# Shaping a nanobody interface on a bacterial N-acetyltransferase

The starting design was a 118-residue nanobody that sat against strands, loops and a helix of a bacterial N-acetyltransferase, using all three complementarity-determining regions (CDRs). All structures, and all verdicts on whether a replacement helped or hindered binding, came from computation rather than measurement.

Target sequence: MSSDEITITNNPEKGRYETTVDGKLALLEYRDAGGQRYYTHTEVPPALEGRGIGSRLACAALDEAQAQQLSIVPLCPFVRSYIDRHPEYKPLVKF

Starting nanobody: QVQLVESGGGLVRPGGSLRLSCAASGSDSTFDLMGWYRQAPGKQRELVARILDDGMTNYADSVKGRFTISRDNAKNAVYLQMNSLKPEDTAVYYCNALIYLGEIINYWGQGTQVTVSS

Modelled complex:
Amino acid sequence: MSSDEITITNNPEKGRYETTVDGKLALLEYRDAGGQRYYTHTEVPPALEGRGIGSRLACAALDEAQAQQLSIVPLCPFVRSYIDRHPEYKPLVKF
Amino acid sequence: QVQLVESGGGLVRPGGSLRLSCAASGSDSTFDLMGWYRQAPGKQRELVARILDDGMTNYADSVKGRFTISRDNAKNAVYLQMNSLKPEDTAVYYCNALIYLGEIINYWGQGTQVTVSS
């Protein structure tokens, strides 16, 4: 089993992208309002830090937003920082 | 009770400048997002500029390079410096403030008129 194989799923009922690694939940929350997707909170348990899980959550969320041509609003500082490092997503930021 | 009060509108000739101000009262929390929208007669309200609590900005293409948005988090205030004004900038300008409290909550001001005419 590859311990580095991480599956990110979108849970629309809870409004979040999520993954469970070593029994611990990491997530990126969002809310849709007024035709825009607001990224509101990113949480990676301390035991999982340093493994790139937050970046994988952001990548999954932003790739889906790009594929669906969503307008996004990065209220979450982690997502803002990720977009700064990956400017191909900047055109989605139309808040 | 949150209230947004705009000021600084008026009549100006093309090429002139105005500075809009908006202060929020009734909330001790910093708003996640503040901004300015405008609505000309017979048109839909449109975004002019928005600013996040850390200073990240977004502008409508029609105002880029001419308008500058800024905010003062300690005063819960947002400002719009409008330079090189054109007749097509004529509209009622509305202040908007947004806060996330488990849901997205928007507050709007009553609007201030900006008229750009010879």

Residues were numbered sequentially along each chain, without an antibody numbering scheme. The target's terminal F95 lay against binder L33, R50, L52, M56 and N58. Binder D53 and D54 formed salt bridges with target R80, and binder D32 touched target L75. From CDR3, L98, Y100 and I104 covered the target's strand residues R31, A33, Y38 and T40. Each step altered the best design so far, called the parent sequence.

## Step 1. D53E and Y100W

With D53E and Y100W, the modelled interaction became weaker. Glutamate preserved the salt bridge to target R80. Tryptophan still lay against target R31 and T40 but lacked the tyrosine's hydrogen bond to R31. The missing hydroxyl was a plausible cause, although the two replacements were not separated.

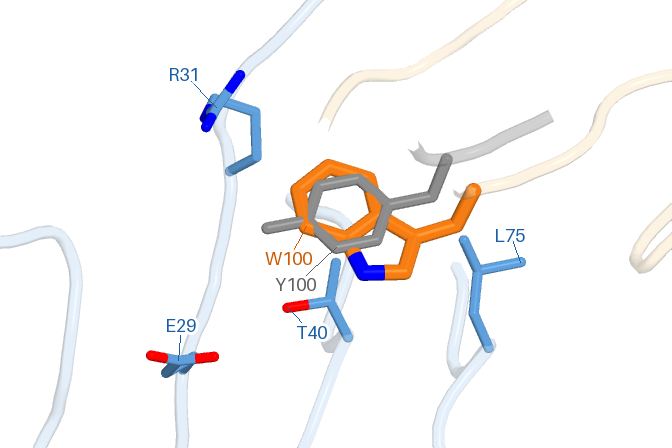
Y100W beside target E29, R31 and T40, with the old side chain gray, the new one orange and target residues blue. Dashes in these pictures mark polar contacts in a single prediction; the text follows the consensus of the predictions, so the two can differ.

## Step 2. N58R and I104V

The pair N58R and I104V ranked worse than the parent sequence. Asparagine had hydrogen-bonded to the target backbone at V93 and F95, whereas arginine kept only the bond to F95. Valine met target A33 and Y38 as isoleucine had. Either the lost bond or valine's smaller nonpolar surface could have mattered.

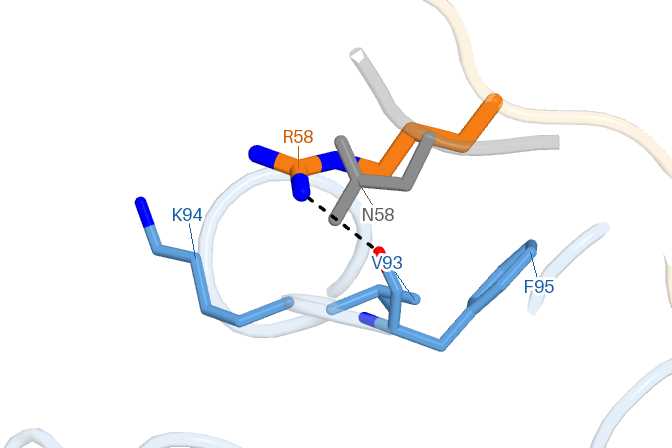
N58R with target V93, K94 and F95.

## Step 3. D32F, R50N and L52I

Together, D32F, R50N and L52I were expected to reduce affinity. Binder position 32 still touched target L75, and position 52 still touched R80 and F95. Asparagine exchanged arginine's hydrogen bond to target Q36 for one to the F95 backbone. Elsewhere, binder D54 and I104 lost packing against target R80 and A33, respectively, suggesting a looser fit.

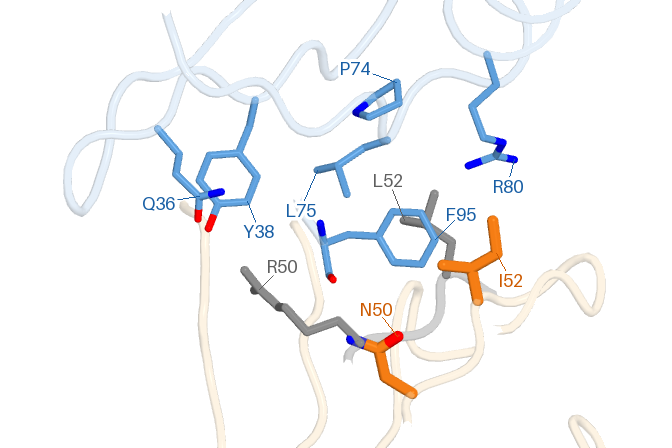
L52I and R50N among target Q36, R80 and F95.

## Step 4. R50F, N58M and Y100H

Introducing R50F, N58M and Y100H weakened the modelled interaction. All three positions gave up their hydrogen bonds, and the nanobody shifted. Phenylalanine settled against target P74 and V93, methionine against V93 and histidine against T40, while binder L33 and L52 left target F95. The new nonpolar contacts apparently did not repay these losses.

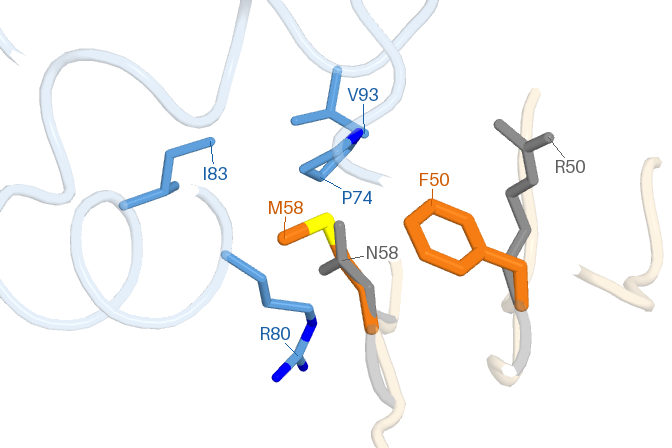
N58M and R50F near target P74 and V93, with the old binder laid onto the new pose.

## Step 5. T57L, N58L and Y100D

A variant carrying T57L, N58L and Y100D ranked worse. Aspartate formed a salt bridge with target R31, which also gained a hydrogen bond from the binder's G102 backbone. However, binder L57 found no lasting partner, and L58 lay against target K94 and F95 without asparagine's bonds to the backbone. That loss may have outweighed the new charge pair.

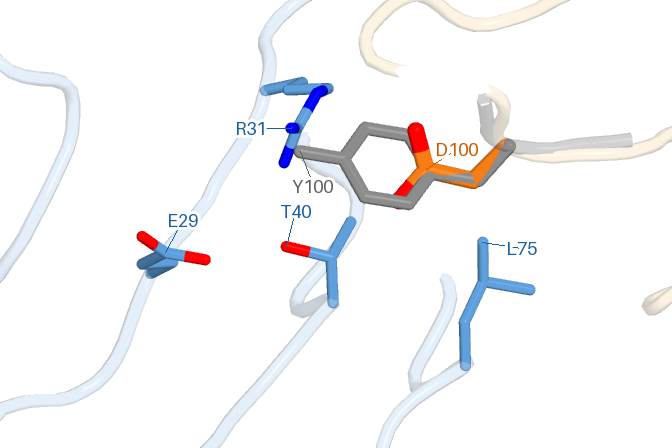
Y100D facing target E29, R31 and T40.

## Step 6. L33G

On its own, L33G was predicted to reduce affinity. The CDR1 leucine had rested against target F95, while glycine, having no side chain, made no persistent contact. Lost hydrophobic surface, perhaps with added loop flexibility, was the likely cost, despite a new contact between binder M56 and target P74.

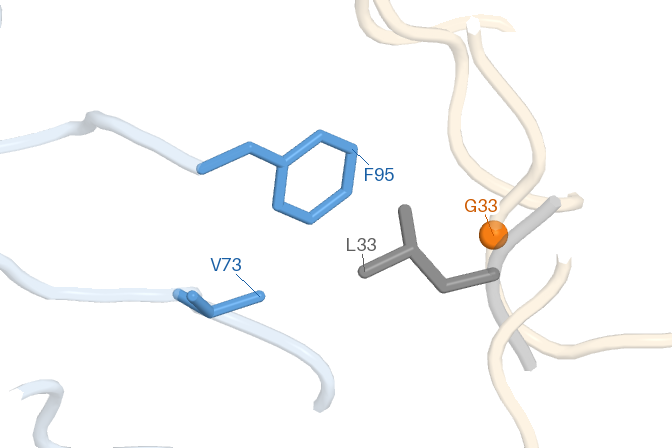
L33G next to target V73 and F95.

## Step 7. L52D, D54E and M56Y

The modelled interaction weakened after L52D, D54E and M56Y. Both new acids formed salt bridges with target R80, and the tyrosine leaned on that same arginine. Binder positions 52 and 56 no longer reached target F95. Crowding more negative charge around an already paired arginine seemed a poor exchange for nonpolar contact.

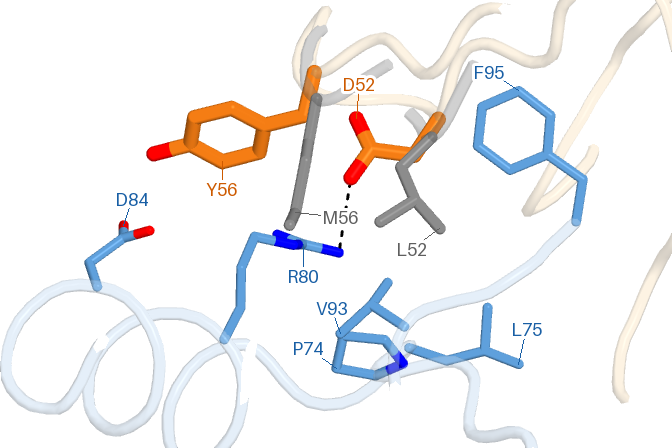
L52D and M56Y around target R80, D84 and F95.

## Step 8. I104L

On its own, I104L strengthened the modelled interaction. Leucine, which branches farther from the backbone than isoleucine, kept contact with target Y38 and reached R31 in place of A33. Hydrogen bonds also appeared from binder R50 to target Y38 and from binder Y100 to target E29, so the new shape may have helped other residues seat themselves. This variant became the parent sequence.

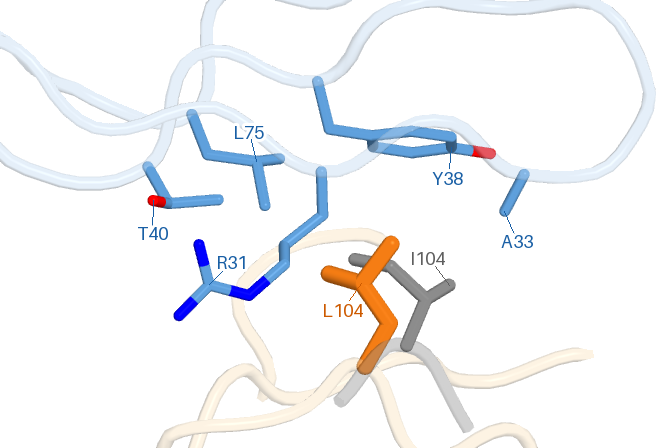
I104L with target R31, A33 and Y38.

## Step 9. L33Y and L98Y

The combination of L33Y and L98Y ranked far worse. The leucines had lain against target F95 and Y38, respectively, but the variant could not be placed on the target reliably. The larger rings may not have fitted, though there were no dependable contacts to support that explanation.

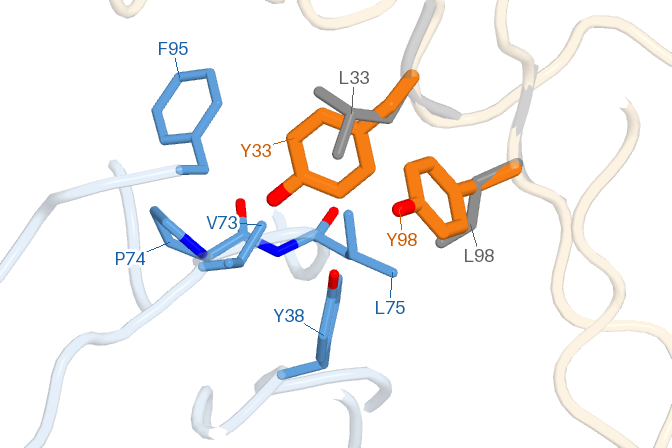
L33Y and L98Y near target Y38 and F95, with the variant laid onto the earlier design's pose.

## Step 10. T57A and N58S

T57A with N58S was expected to enhance affinity, and both were carried forward. Binder position 57 only grazed target F95 before and after. Serine retained asparagine's packing against F95 and its hydrogen bond to that residue's backbone, while releasing target K94. A compact polar group may have suited the chain end, but the contacts did not clearly explain the gain.

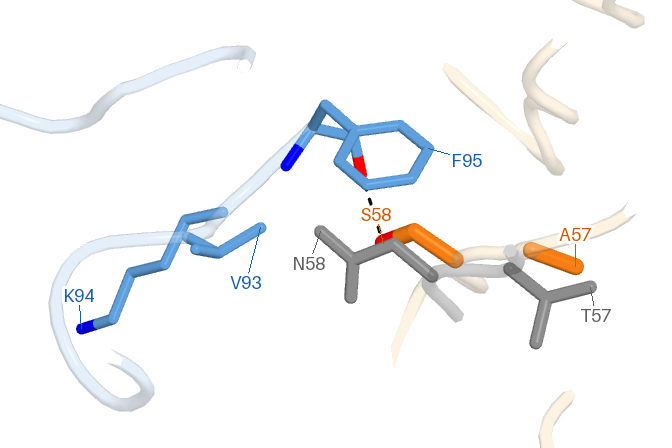
N58S and T57A alongside target V93, K94 and F95.

## Step 11. A57Y, G102S and L104I

With A57Y, G102S and L104I, the modelled interaction became much weaker. Tyrosine merely brushed target F95, and serine lost the hydrogen bond that glycine's backbone had made to target R31. Isoleucine returned from target R31 to A33, and the bond from binder Y100 to target E29 disappeared. This partial reversal of step 8 suggested a poorer seating of CDR3.

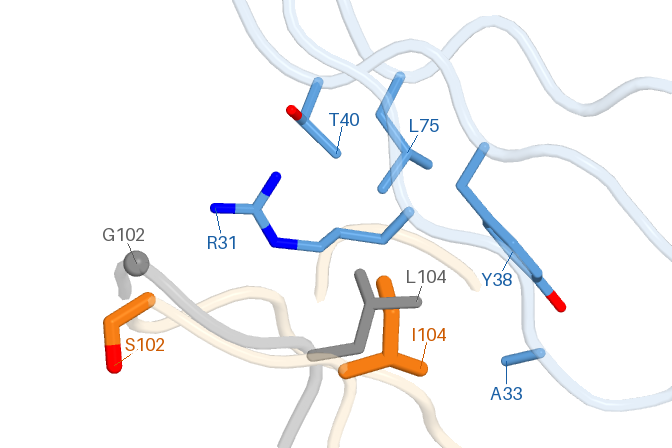
L104I and G102S opposite target R31, A33 and Y38.

## Step 12. R50L

The single replacement R50L was predicted to reduce affinity greatly. Arginine had hydrogen-bonded to target Q36 and Y38 and rested on F95, whereas leucine engaged nothing consistently. Binder S58 also lost its bond to the target's F95 backbone. Leucine was probably too short to fill the site, and a new contact from framework L47 to target F95 did not compensate.

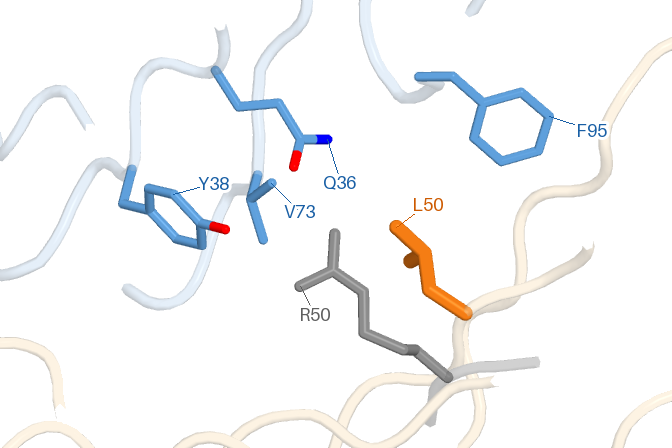
R50L amid target Q36, Y38 and F95.

## Step 13. S29F, R50Y and L101R

A variant carrying S29F, R50Y and L101R ranked better and became the parent sequence. Tyrosine gave up arginine's hydrogen bonds but lay against target V73 and F95. Binder L33, L52 and M56 withdrew from F95 as binder L47 met it, and M56 gained target P74 and R80. Binder positions 29 and 101 had no stable target contact before or after, making R50Y the likeliest contributor, though it was not tested alone.

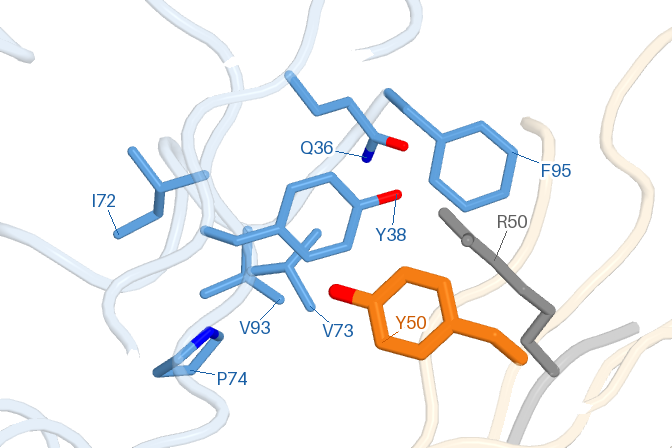
R50Y with target Q36, V73 and F95.

## Step 14. Y100K and L104I

Pairing Y100K with L104I sharply weakened the modelled interaction. Lysine touched only target T40, forfeiting tyrosine's hydrogen bonds to E29 and R31, and isoleucine kept only target Y38. The binder's G102 backbone bond vanished too, so target R31 lost its CDR3 partners. Repulsion between lysine and that arginine may have contributed.

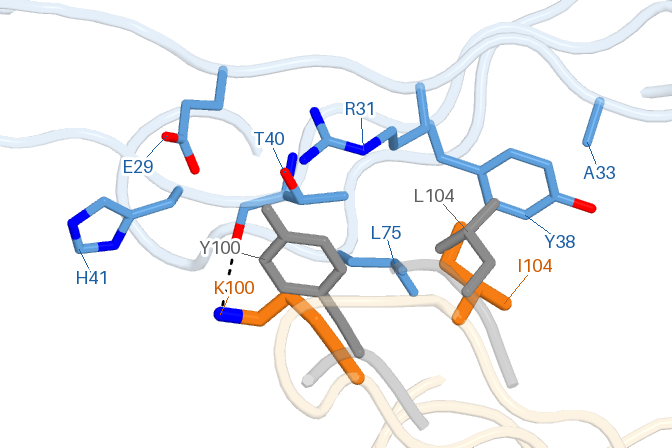
L104I and Y100K across target E29, R31, Y38 and T40.

## Step 15. Y100H

Y100H alone ranked far worse. Histidine retained contact with target T40 but neither lay against R31 nor hydrogen-bonded to E29 or R31. This isolated the value of tyrosine, whose longer reach and terminal hydroxyl probably let it engage both charged residues at once.

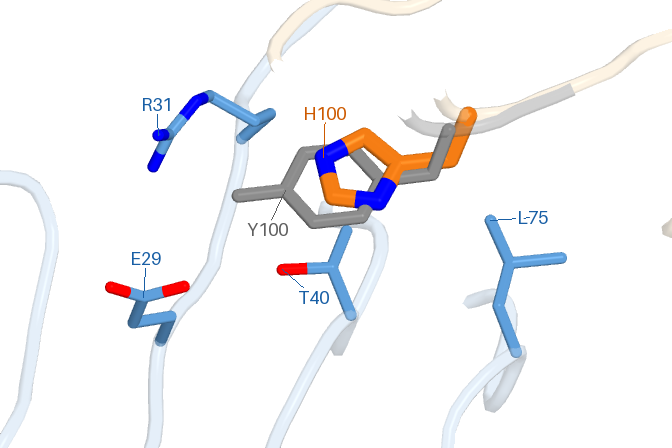
Y100H beside target E29, R31 and T40.

## Step 16. D54Y, M56D and L104W

Lower affinity was predicted for D54Y, M56D and L104W. The nanobody moved, and binder positions 53 and 54 both lost their salt bridges to target R80. Aspartate at 56 touched R80 but gave up methionine's contacts with target P74 and V93. Tryptophan kept target Y38 and exchanged R31 for L75. No single replacement could be held responsible.

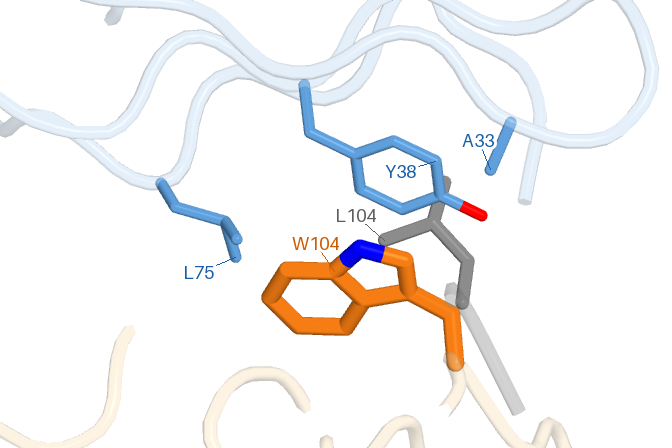
L104W near target Y38 and L75, with the old binder laid onto the new pose.

## Step 17. Y50F and Y59F

Y50F together with Y59F ranked worse than the parent sequence. Binder F50 kept target V73 and F95 and added V93, while position 59 remained at the fringe of F95. Binder M56 lost target P74, and binder S58 shifted its packing from target F95 to V93. Neither removed hydroxyl had bonded to the target, so the contacts left the decline largely unexplained.

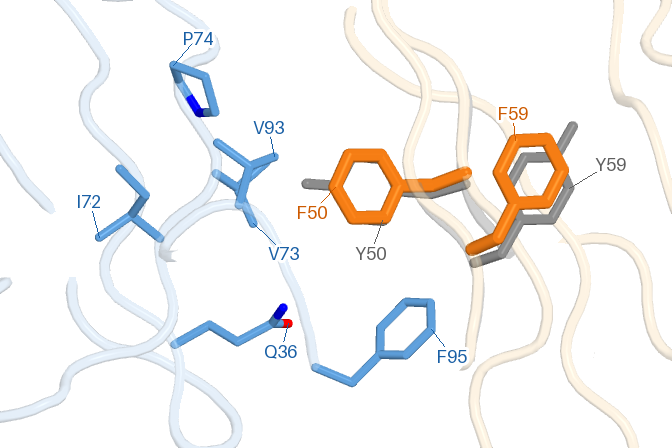
Y50F and Y59F with target V73, V93 and F95.

## The resulting design

The best design emerged from step 13 and ranked far better than the start, with a confidently predicted interface. It carried S29F, R50Y, T57A, N58S, L101R and I104L.

Final nanobody: QVQLVESGGGLVRPGGSLRLSCAASGSDFTFDLMGWYRQAPGKQRELVAYILDDGMASYADSVKGRFTISRDNAKNAVYLQMNSLKPEDTAVYYCNALIYRGELINYWGQGTQVTVSS

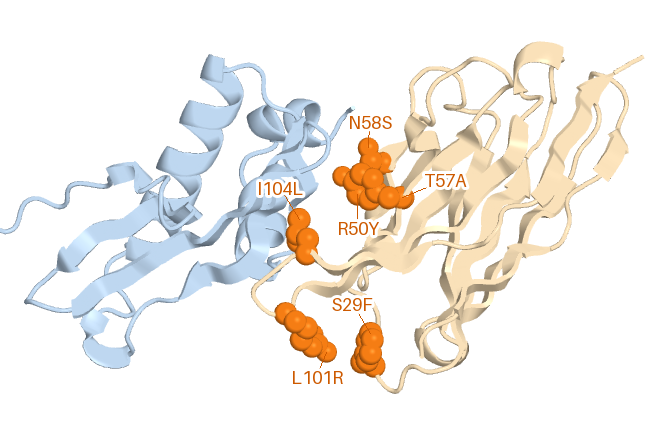
The whole final complex, with the target pale blue, the binder pale orange and side chains that differ from the start as orange spheres.

## What the predictions favored

On the target's strands, the predictions favored a CDR3 arranged around target R31. Tyrosine at binder position 100 supplied packing and hydrogen bonds to target E29 and R31, and leucine at 104 spanned target R31 and Y38. In support, binder G102 offered a backbone bond and binder L98 covered target Y38.

At target R80, the preferred designs kept acids at binder positions 53 and 54, flanked by nonpolar L52 and M56. Near target F95, they had a long or aromatic side chain at binder position 50, tyrosine in the best case, and a small hydrogen-bonding serine at 58. These preferences rested mostly on combined replacements.

The clearest things to avoid were glycine at binder position 33, leucine at 50 and histidine at 100, each unfavorable alone. The predictions also disfavored paired tyrosines at 33 and 98, and combinations that traded nonpolar CDR2 contacts for extra acids or sacrificed hydrogen bonds to the target's terminal backbone.